# A nanobody against the β-sheet of EutK

A glutamate, set between a lysine and an isoleucine on a β-strand, is the landmark of the site considered here. It belongs to the BMC domain of EutK, a bacterial microcompartment shell protein from *Escherichia coli*. All structures and binding outcomes below are computational predictions, and none comes from an experiment.

Target sequence: ALGLLEVDGMVAAIDAADAMLKAANVRLLSHEVLDPGRLTLVVEGDLAACRAALDAGCAAAMRTGRVISRKEIGRPDDDTQWLVT

Starting nanobody: QLQLVESGGGLVQAGGSLRLSCTASGRAHIMGWFRQGPGKEREFVASILWVVGYTYYADSVKGRFTISRDNAKNTLYLQMNSLKSEDTAVYYCAKEDEDSTSIYADDPADYGVWGKGTRVTVSS

Backbone model:
Amino acid sequence: ALGLLEVDGMVAAIDAADAMLKAANVRLLSHEVLDPGRLTLVVEGDLAACRAALDAGCAAAMRTGRVISRKEIGRPDDDTQWLVT
Amino acid sequence: QLQLVESGGGLVQAGGSLRLSCTASGRAHIMGWFRQGPGKEREFVASILWVVGYTYYADSVKGRFTISRDNAKNTLYLQMNSLKSEDTAVYYCAKEDEDSTSIYADDPADYGVWGKGTRVTVSS
Repeated sequence: ALGLLEVDGMVAAIDAADAMLKAANVRLLSHEVLDPGRLTLVVEGDLAACRAALDAGCAAAMRTGRVISRKEIGRPDDDTQWLVT
Repeated sequence: QLQLVESGGGLVQAGGSLRLSCTASGRAHIMGWFRQGPGKEREFVASILWVVGYTYYADSVKGRFTISRDNAKNTLYLQMNSLKSEDTAVYYCAKEDEDSTSIYADDPADYGVWGKGTRVTVSS
């Protein structure tokens, strides 16, 4: 699964990335600065890890900036581990 | 408001190739191609995560179709090779539903903006 977080505010985006990596077993795949002060963060992990990372990232980003969007992205055939609890 | 405009459809012989294009007027996080054949429901073909370029394919098209994007032109592509008669359909470009926070890449219900479609006919 993938977690995607788009943040307005560079300090907020940095804080969000740090919080996401500390909160869950995910890895940061990429970030992209599309506009001044806006960053899209993409993390990869199992679905539960992505959800936990997004929760932490949103909370961190909202202290100093704004969360533009939050998405969890996956396919059933890519996520047979989503069916294992 | 985001608009999606498809092009590139047409008539092609089996075994042939065709390239579809979809121009978007705004930002997307995931875009995809879906198709609807005669008398069938709309089915997933392929999707791409815009920022990192990760791709997802229906099993029926893996190895034959390639989805790609051009960030600078805000354009989505579908290269279709080794076409078969069962590929005959109207092909739709789609973008994720902005209000959804959980998206399955292959679920049309998770897409909120759709093009009008471009027809592909594969003759034998």

Residues are numbered sequentially along each chain, without an antibody scheme, which makes the target's glutamate Glu72. Each mutant is made from, and compared with, the best design so far, called the parent.

## The binding loops

The first mutant has tyrosine in place of Arg27, lysine in place of Tyr54 and methionine in place of Asp106, and its predicted affinity decreases. The replacements fall in the binder's CDR1, CDR2 and CDR3 loops, respectively. Neither this mutant nor the starting design can be placed reliably on the target, so contacts offer no explanation.

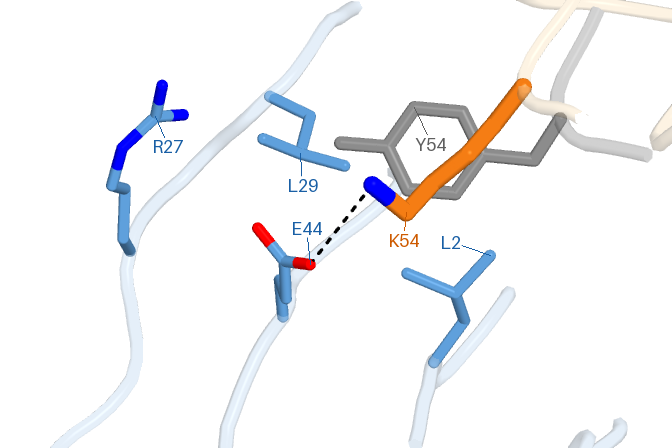
Lysine in place of Tyr54 near target Leu2, Leu29 and Glu44, with the old side chain gray, the new one orange and target residues blue. Throughout, dashed lines are the polar contacts of just the one model drawn; some don't hold up in repeat predictions, and the text doesn't count them.

With arginine in place of Val51, predicted affinity probably decreases. A small hydrophobic side chain in CDR2 becomes long and charged, but the binding geometry remains uncertain, and the starting design stays the parent.

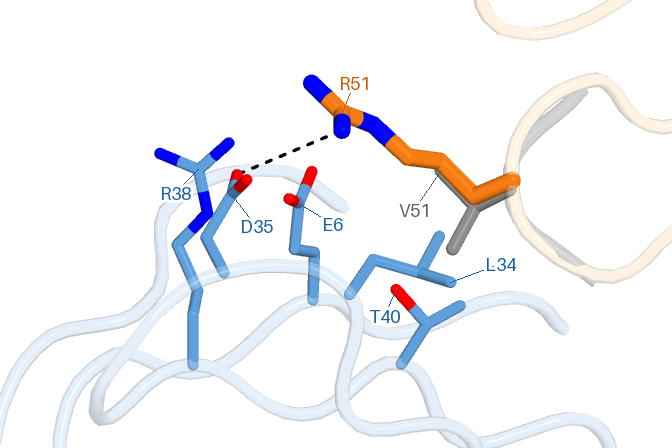
Arginine in place of Val51 near target Glu6, Leu34 and Asp35, with the old binder superimposed on the new pose.

Asparagine in place of Tyr104 increases predicted affinity, and this mutant becomes the parent. A credible complex now emerges, with Asn104 of CDR3 resting against target Pro76. The tyrosine ring may have been too bulky to fit beside this target loop.

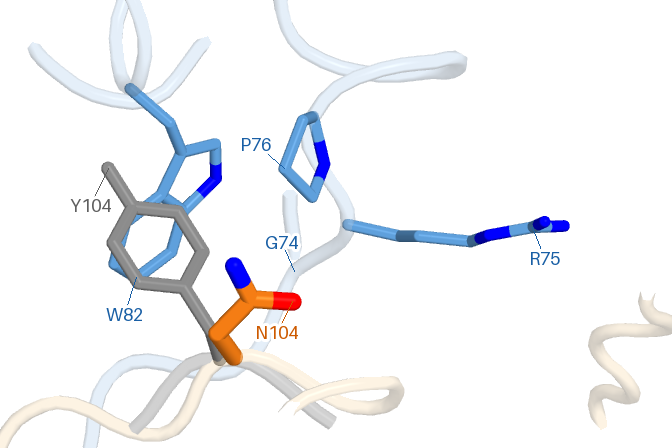
Asparagine in place of Tyr104, with target Gly74, Arg75, Pro76 and Trp82.

## CDR3 and the strand around Glu72

Aspartate in place of Glu98, alanine in place of Ser100 and histidine in place of Ser102 leave predicted affinity about the same, and the parent is retained. Positions 98 and 100 hydrogen-bond to target Lys71 through their backbones, which may explain their tolerance. His102 keeps the serine's hydrogen bond to target Glu72. Elsewhere, binder His29 gains contact with target Ser69 and binder Val51 shifts from target Glu32 to His31, while the binder's salt bridge to Glu6 and its Asn104 contact with Pro76 disappear.

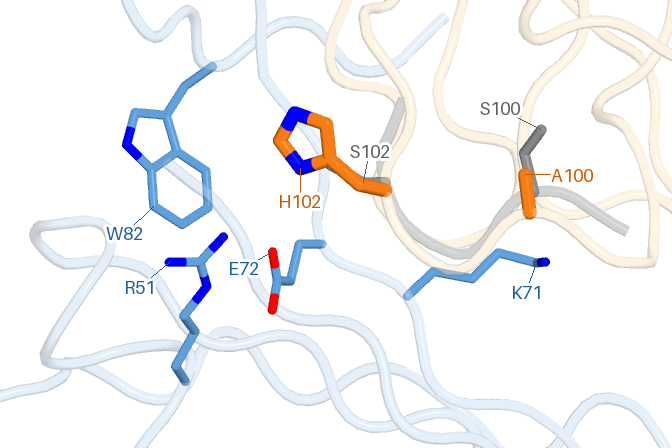
Histidine in place of Ser102 and alanine in place of Ser100, with target Arg51, Lys71, Glu72 and Trp82.

With serine in place of Ile103, predicted affinity decreases. In the parent, the isoleucine lies against target Lys71 and Ile73, while its backbone pairs with those of Glu72 and Gly74, as neighbouring β-strands do. The mutant has no dependable pose. Serine lacks both the hydrophobic bulk and the strand-favoring β-branch of isoleucine, and either loss could unsettle the pairing.

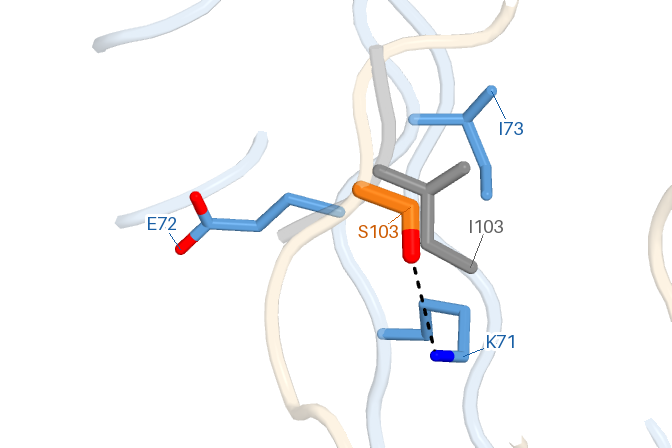
Serine in place of Ile103, beside target Lys71, Glu72 and Ile73.

## The sheet face and its charged borders

Tryptophan in place of Arg27, methionine in place of Leu49 and tyrosine in place of Glu96 produce a large decrease in predicted affinity. The parent's Arg27 forms a salt bridge with target Glu6 and leans on Leu34, its Leu49 meets target Ile73, and its Glu96 only grazes target Lys71. Tryptophan cannot supply that salt bridge, but the whole pose becomes uncertain, so no single replacement can be blamed.

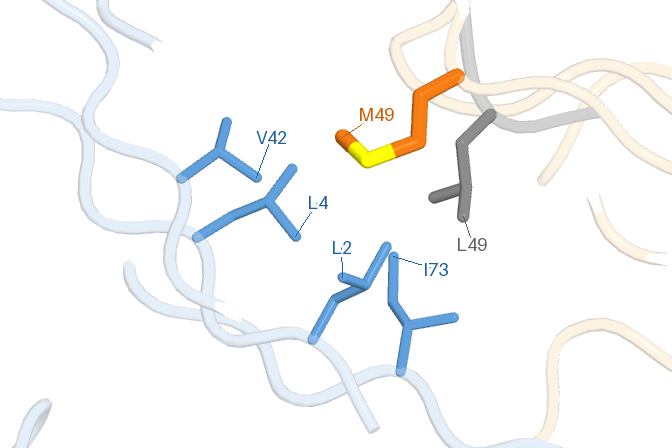
Methionine in place of Leu49, with target Leu2, Leu4, Val42 and Ile73.

The next mutant carries glutamine in place of Glu96, histidine in place of Ile103 and asparagine in place of Ala105, and predicted affinity decreases sharply. In the parent, Ala105 extends the pairing at Ile103 through a backbone hydrogen bond to target Gly74. No convincing complex remains, perhaps because the new polar side chains suit this closely paired segment poorly.

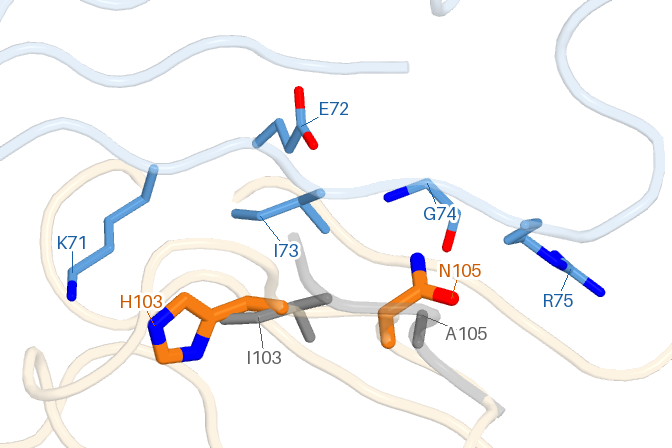
Histidine in place of Ile103 and asparagine in place of Ala105, along target Lys71 to Arg75.

Combining histidine in place of Arg27, glutamate in place of Thr101 and aspartate in place of Ser102 decreases predicted affinity. The parent's Thr101 and Ser102 both hydrogen-bond to target Glu72, so acids here would plausibly be repelled. Histidine, being mostly neutral, is also a poor substitute for arginine opposite target Glu6. The mutant's placement is too uncertain to confirm either explanation.

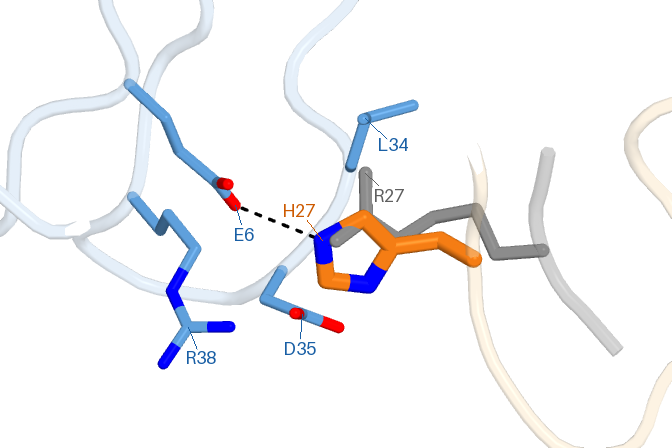
Histidine in place of Arg27, with target Glu6, Leu34, Asp35 and Arg38.

With glycine in place of Glu96, glutamine in place of Thr101 and tyrosine in place of Asp106, predicted affinity decreases greatly. Tyrosine removes the charge that paired Asp106 with target Arg75, glycine may loosen CDR3, and glutamine may support the backbone pairing with target Glu72 less well. The defined pose is lost, and these effects cannot be separated.

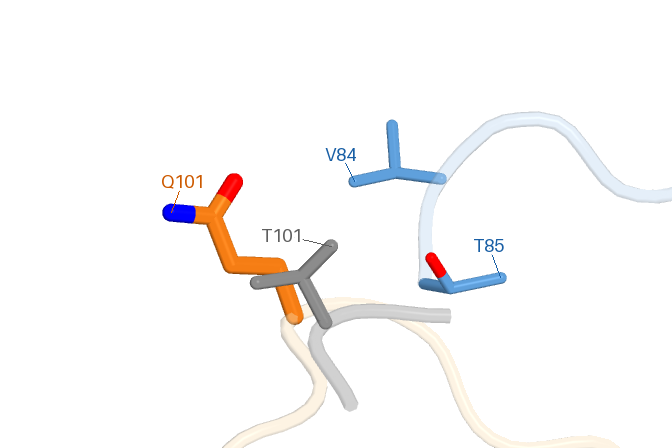
Glutamine in place of Thr101 near target Val84 and Thr85, with the old binder superimposed on the new pose.

Lysine in place of Arg27 leaves predicted affinity essentially unchanged. The salt bridge to target Glu6 survives, suggesting that either positive side chain serves. Lysine gives up the contact with target Leu34 and approaches the similarly charged Arg38, while binder Leu49 gains contact with target Leu4. The parent still differs from the start only by Asn104.

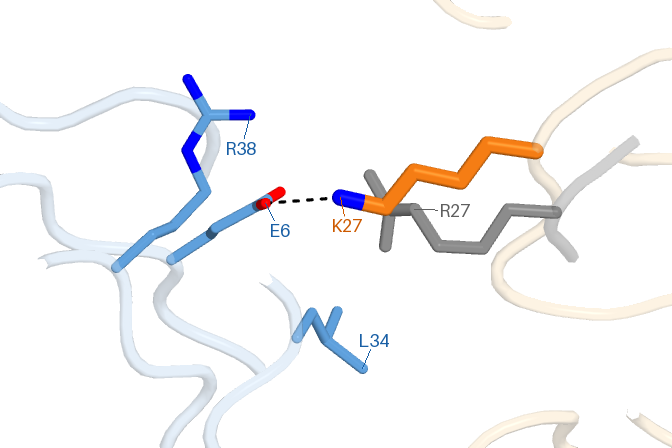
Lysine in place of Arg27, with target Glu6, Leu34 and Arg38.

## The hydrophobic patch and the surroundings of Glu72

Isoleucine in place of Leu49, arginine in place of Tyr54 and histidine in place of Ser102 together increase predicted affinity, and all are carried forward. Ile49 touches target Leu2 as well as Ile73. Arg54 preserves the tyrosine's contact with target Leu2 and adds a salt bridge to Glu44. His102 hydrogen-bonds to target Arg51 and Glu72 and nestles against Leu47 and Trp82. Each could contribute, although the same histidine brought no net gain in an earlier combination.

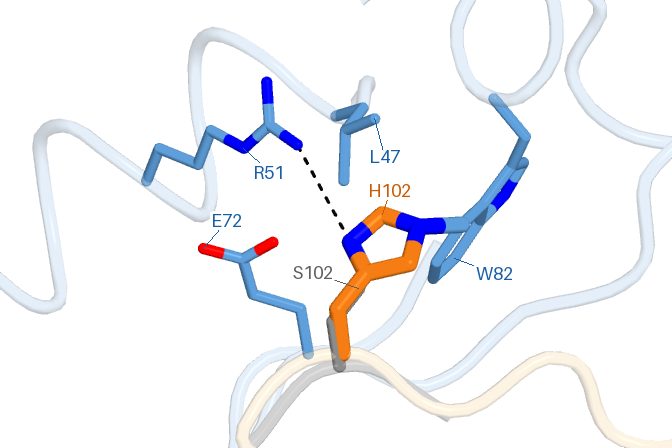
Histidine in place of Ser102, with target Leu47, Arg51, Glu72 and Trp82.

A mutant with tyrosine in place of His102, threonine in place of Ile103 and leucine in place of Asn104 shows no appreciable change in predicted affinity and is set aside. Tyr102 lies against target Leu47, Glu72 and Gly74 without the histidine's hydrogen bonds, and Leu104 meets target Gly74 instead of Pro76. Thr103 loses contact with target Ile73 but retains the backbone pairing. Given the earlier results with serine and histidine, this suggests that β-branching matters at position 103.

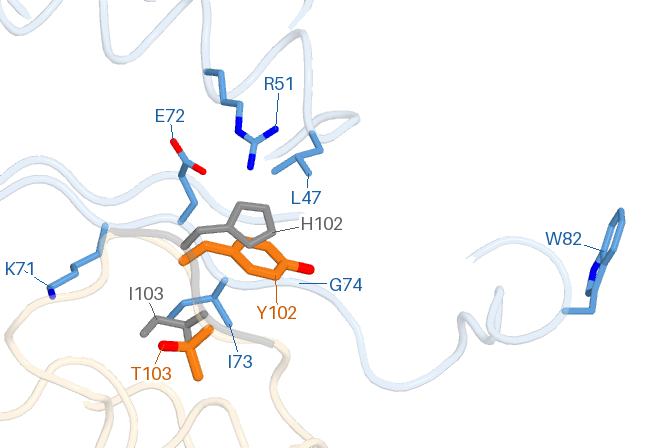
Tyrosine in place of His102 and threonine in place of Ile103, with target Leu47, Arg51, Glu72, Ile73 and Gly74.

With tyrosine in place of His29, serine in place of Thr101 and leucine in place of Asn104, predicted affinity increases, giving a new parent. Like the histidine, Tyr29 covers target Leu4 and Lys71, but it also rests on Glu6 and Ser69, and its hydrogen bond goes to Glu6 instead of Ser69. Leu104 adds target Trp82 to the Pro76 contact, and Ser101 maintains the backbone pairing. The broader packing plausibly outweighs the lost contact between binder Glu96 and target Lys71.

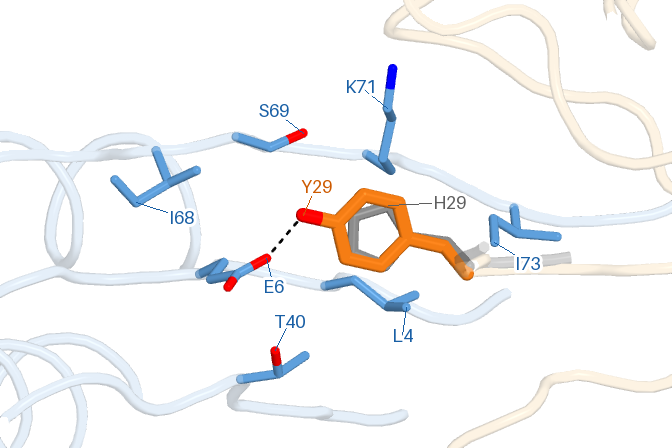
Tyrosine in place of His29, with target Leu4, Glu6, Ser69 and Lys71.

Isoleucine in place of Val52, threonine in place of Ser101 and valine in place of Ala105 bring an increase in predicted affinity and are kept. Ile52 reaches target Leu29 in addition to Val42, and Val105 adds packing against target Arg75 to its backbone bond with Gly74. The restored Thr101 still pairs with target Glu72. Added hydrophobic contact may account for the gain, even though target Arg75 loses its salt bridge to binder Asp106 and its hydrogen bond to binder Tyr57.

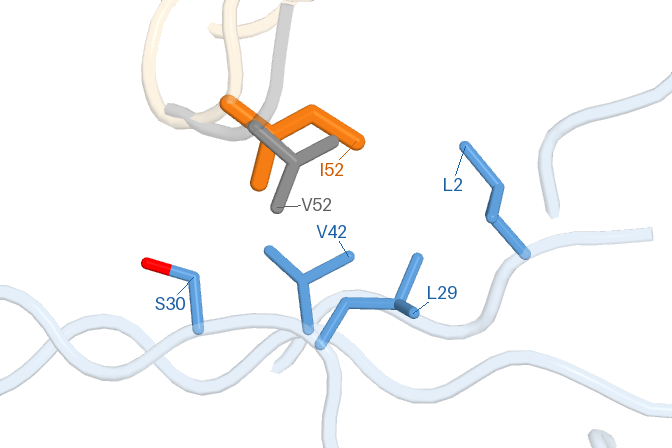
Isoleucine in place of Val52, with target Leu2, Leu29, Ser30 and Val42.

With lysine in place of His102, predicted affinity holds roughly steady, and the parent stands. In this parent the histidine contacts only target Glu72. Lysine loses the hydrogen bond but still lies along that residue and reaches target Thr85, suggesting that the bond is dispensable.

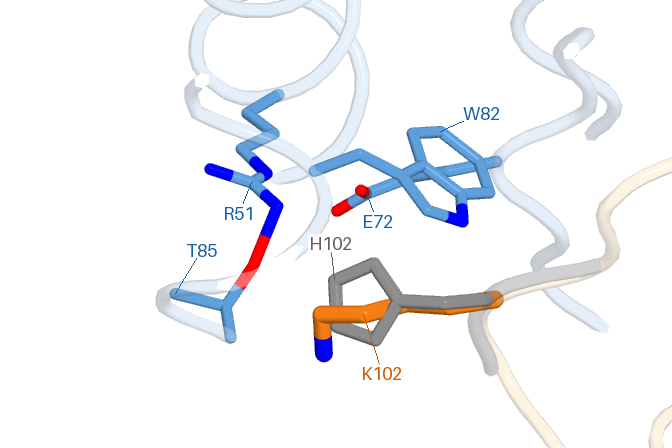
Lysine in place of His102, with target Arg51, Glu72, Trp82 and Thr85.

## The interface as a whole

The best design carries Tyr29, Ile49, Ile52, Arg54, His102, Leu104 and Val105. Its predicted affinity is far above that of the starting nanobody, and its interface is modelled with moderate confidence.

Final sequence: QLQLVESGGGLVQAGGSLRLSCTASGRAYIMGWFRQGPGKEREFVASIIWVIGRTYYADSVKGRFTISRDNAKNTLYLQMNSLKSEDTAVYYCAKEDEDSTHILVDDPADYGVWGKGTRVTVSS

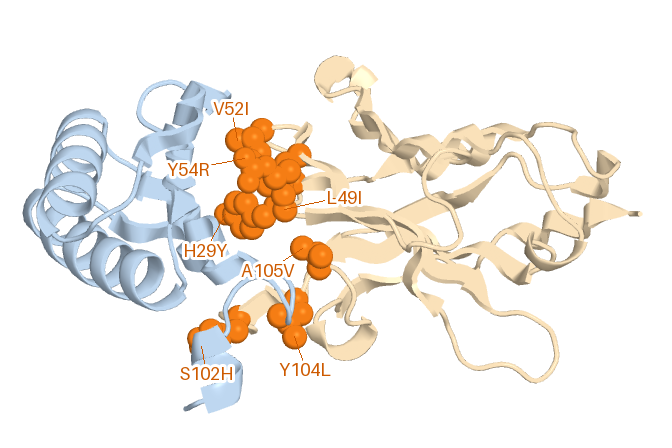
The final complex, with the target pale blue, the binder pale orange and side chains that differ from the start as orange spheres.

The predictions favor a binder whose CDR3 backbone, at positions 101, 103 and 105, pairs with target Glu72 and Gly74. They prefer a β-branched residue at 103 and leucine or asparagine over tyrosine at 104, and they accommodate valine at 105 and varied side chains at 102. Across the sheet, they favor aliphatic residues at binder positions 49, 51 and 52 against target Leu2, Leu29, Val42 and Ile73. Around that patch, they favor tyrosine at 29 and arginine at 54, facing target Glu6 and Glu44 respectively, and a positive residue at 27, although its salt bridge is absent from the final model.

The predictions argue against serine at 103 and probably arginine at 51. They also disfavor acids at 101 and 102 and aromatic rings at 27, but these warnings, like most of the preferences, rest on replacements made in combination.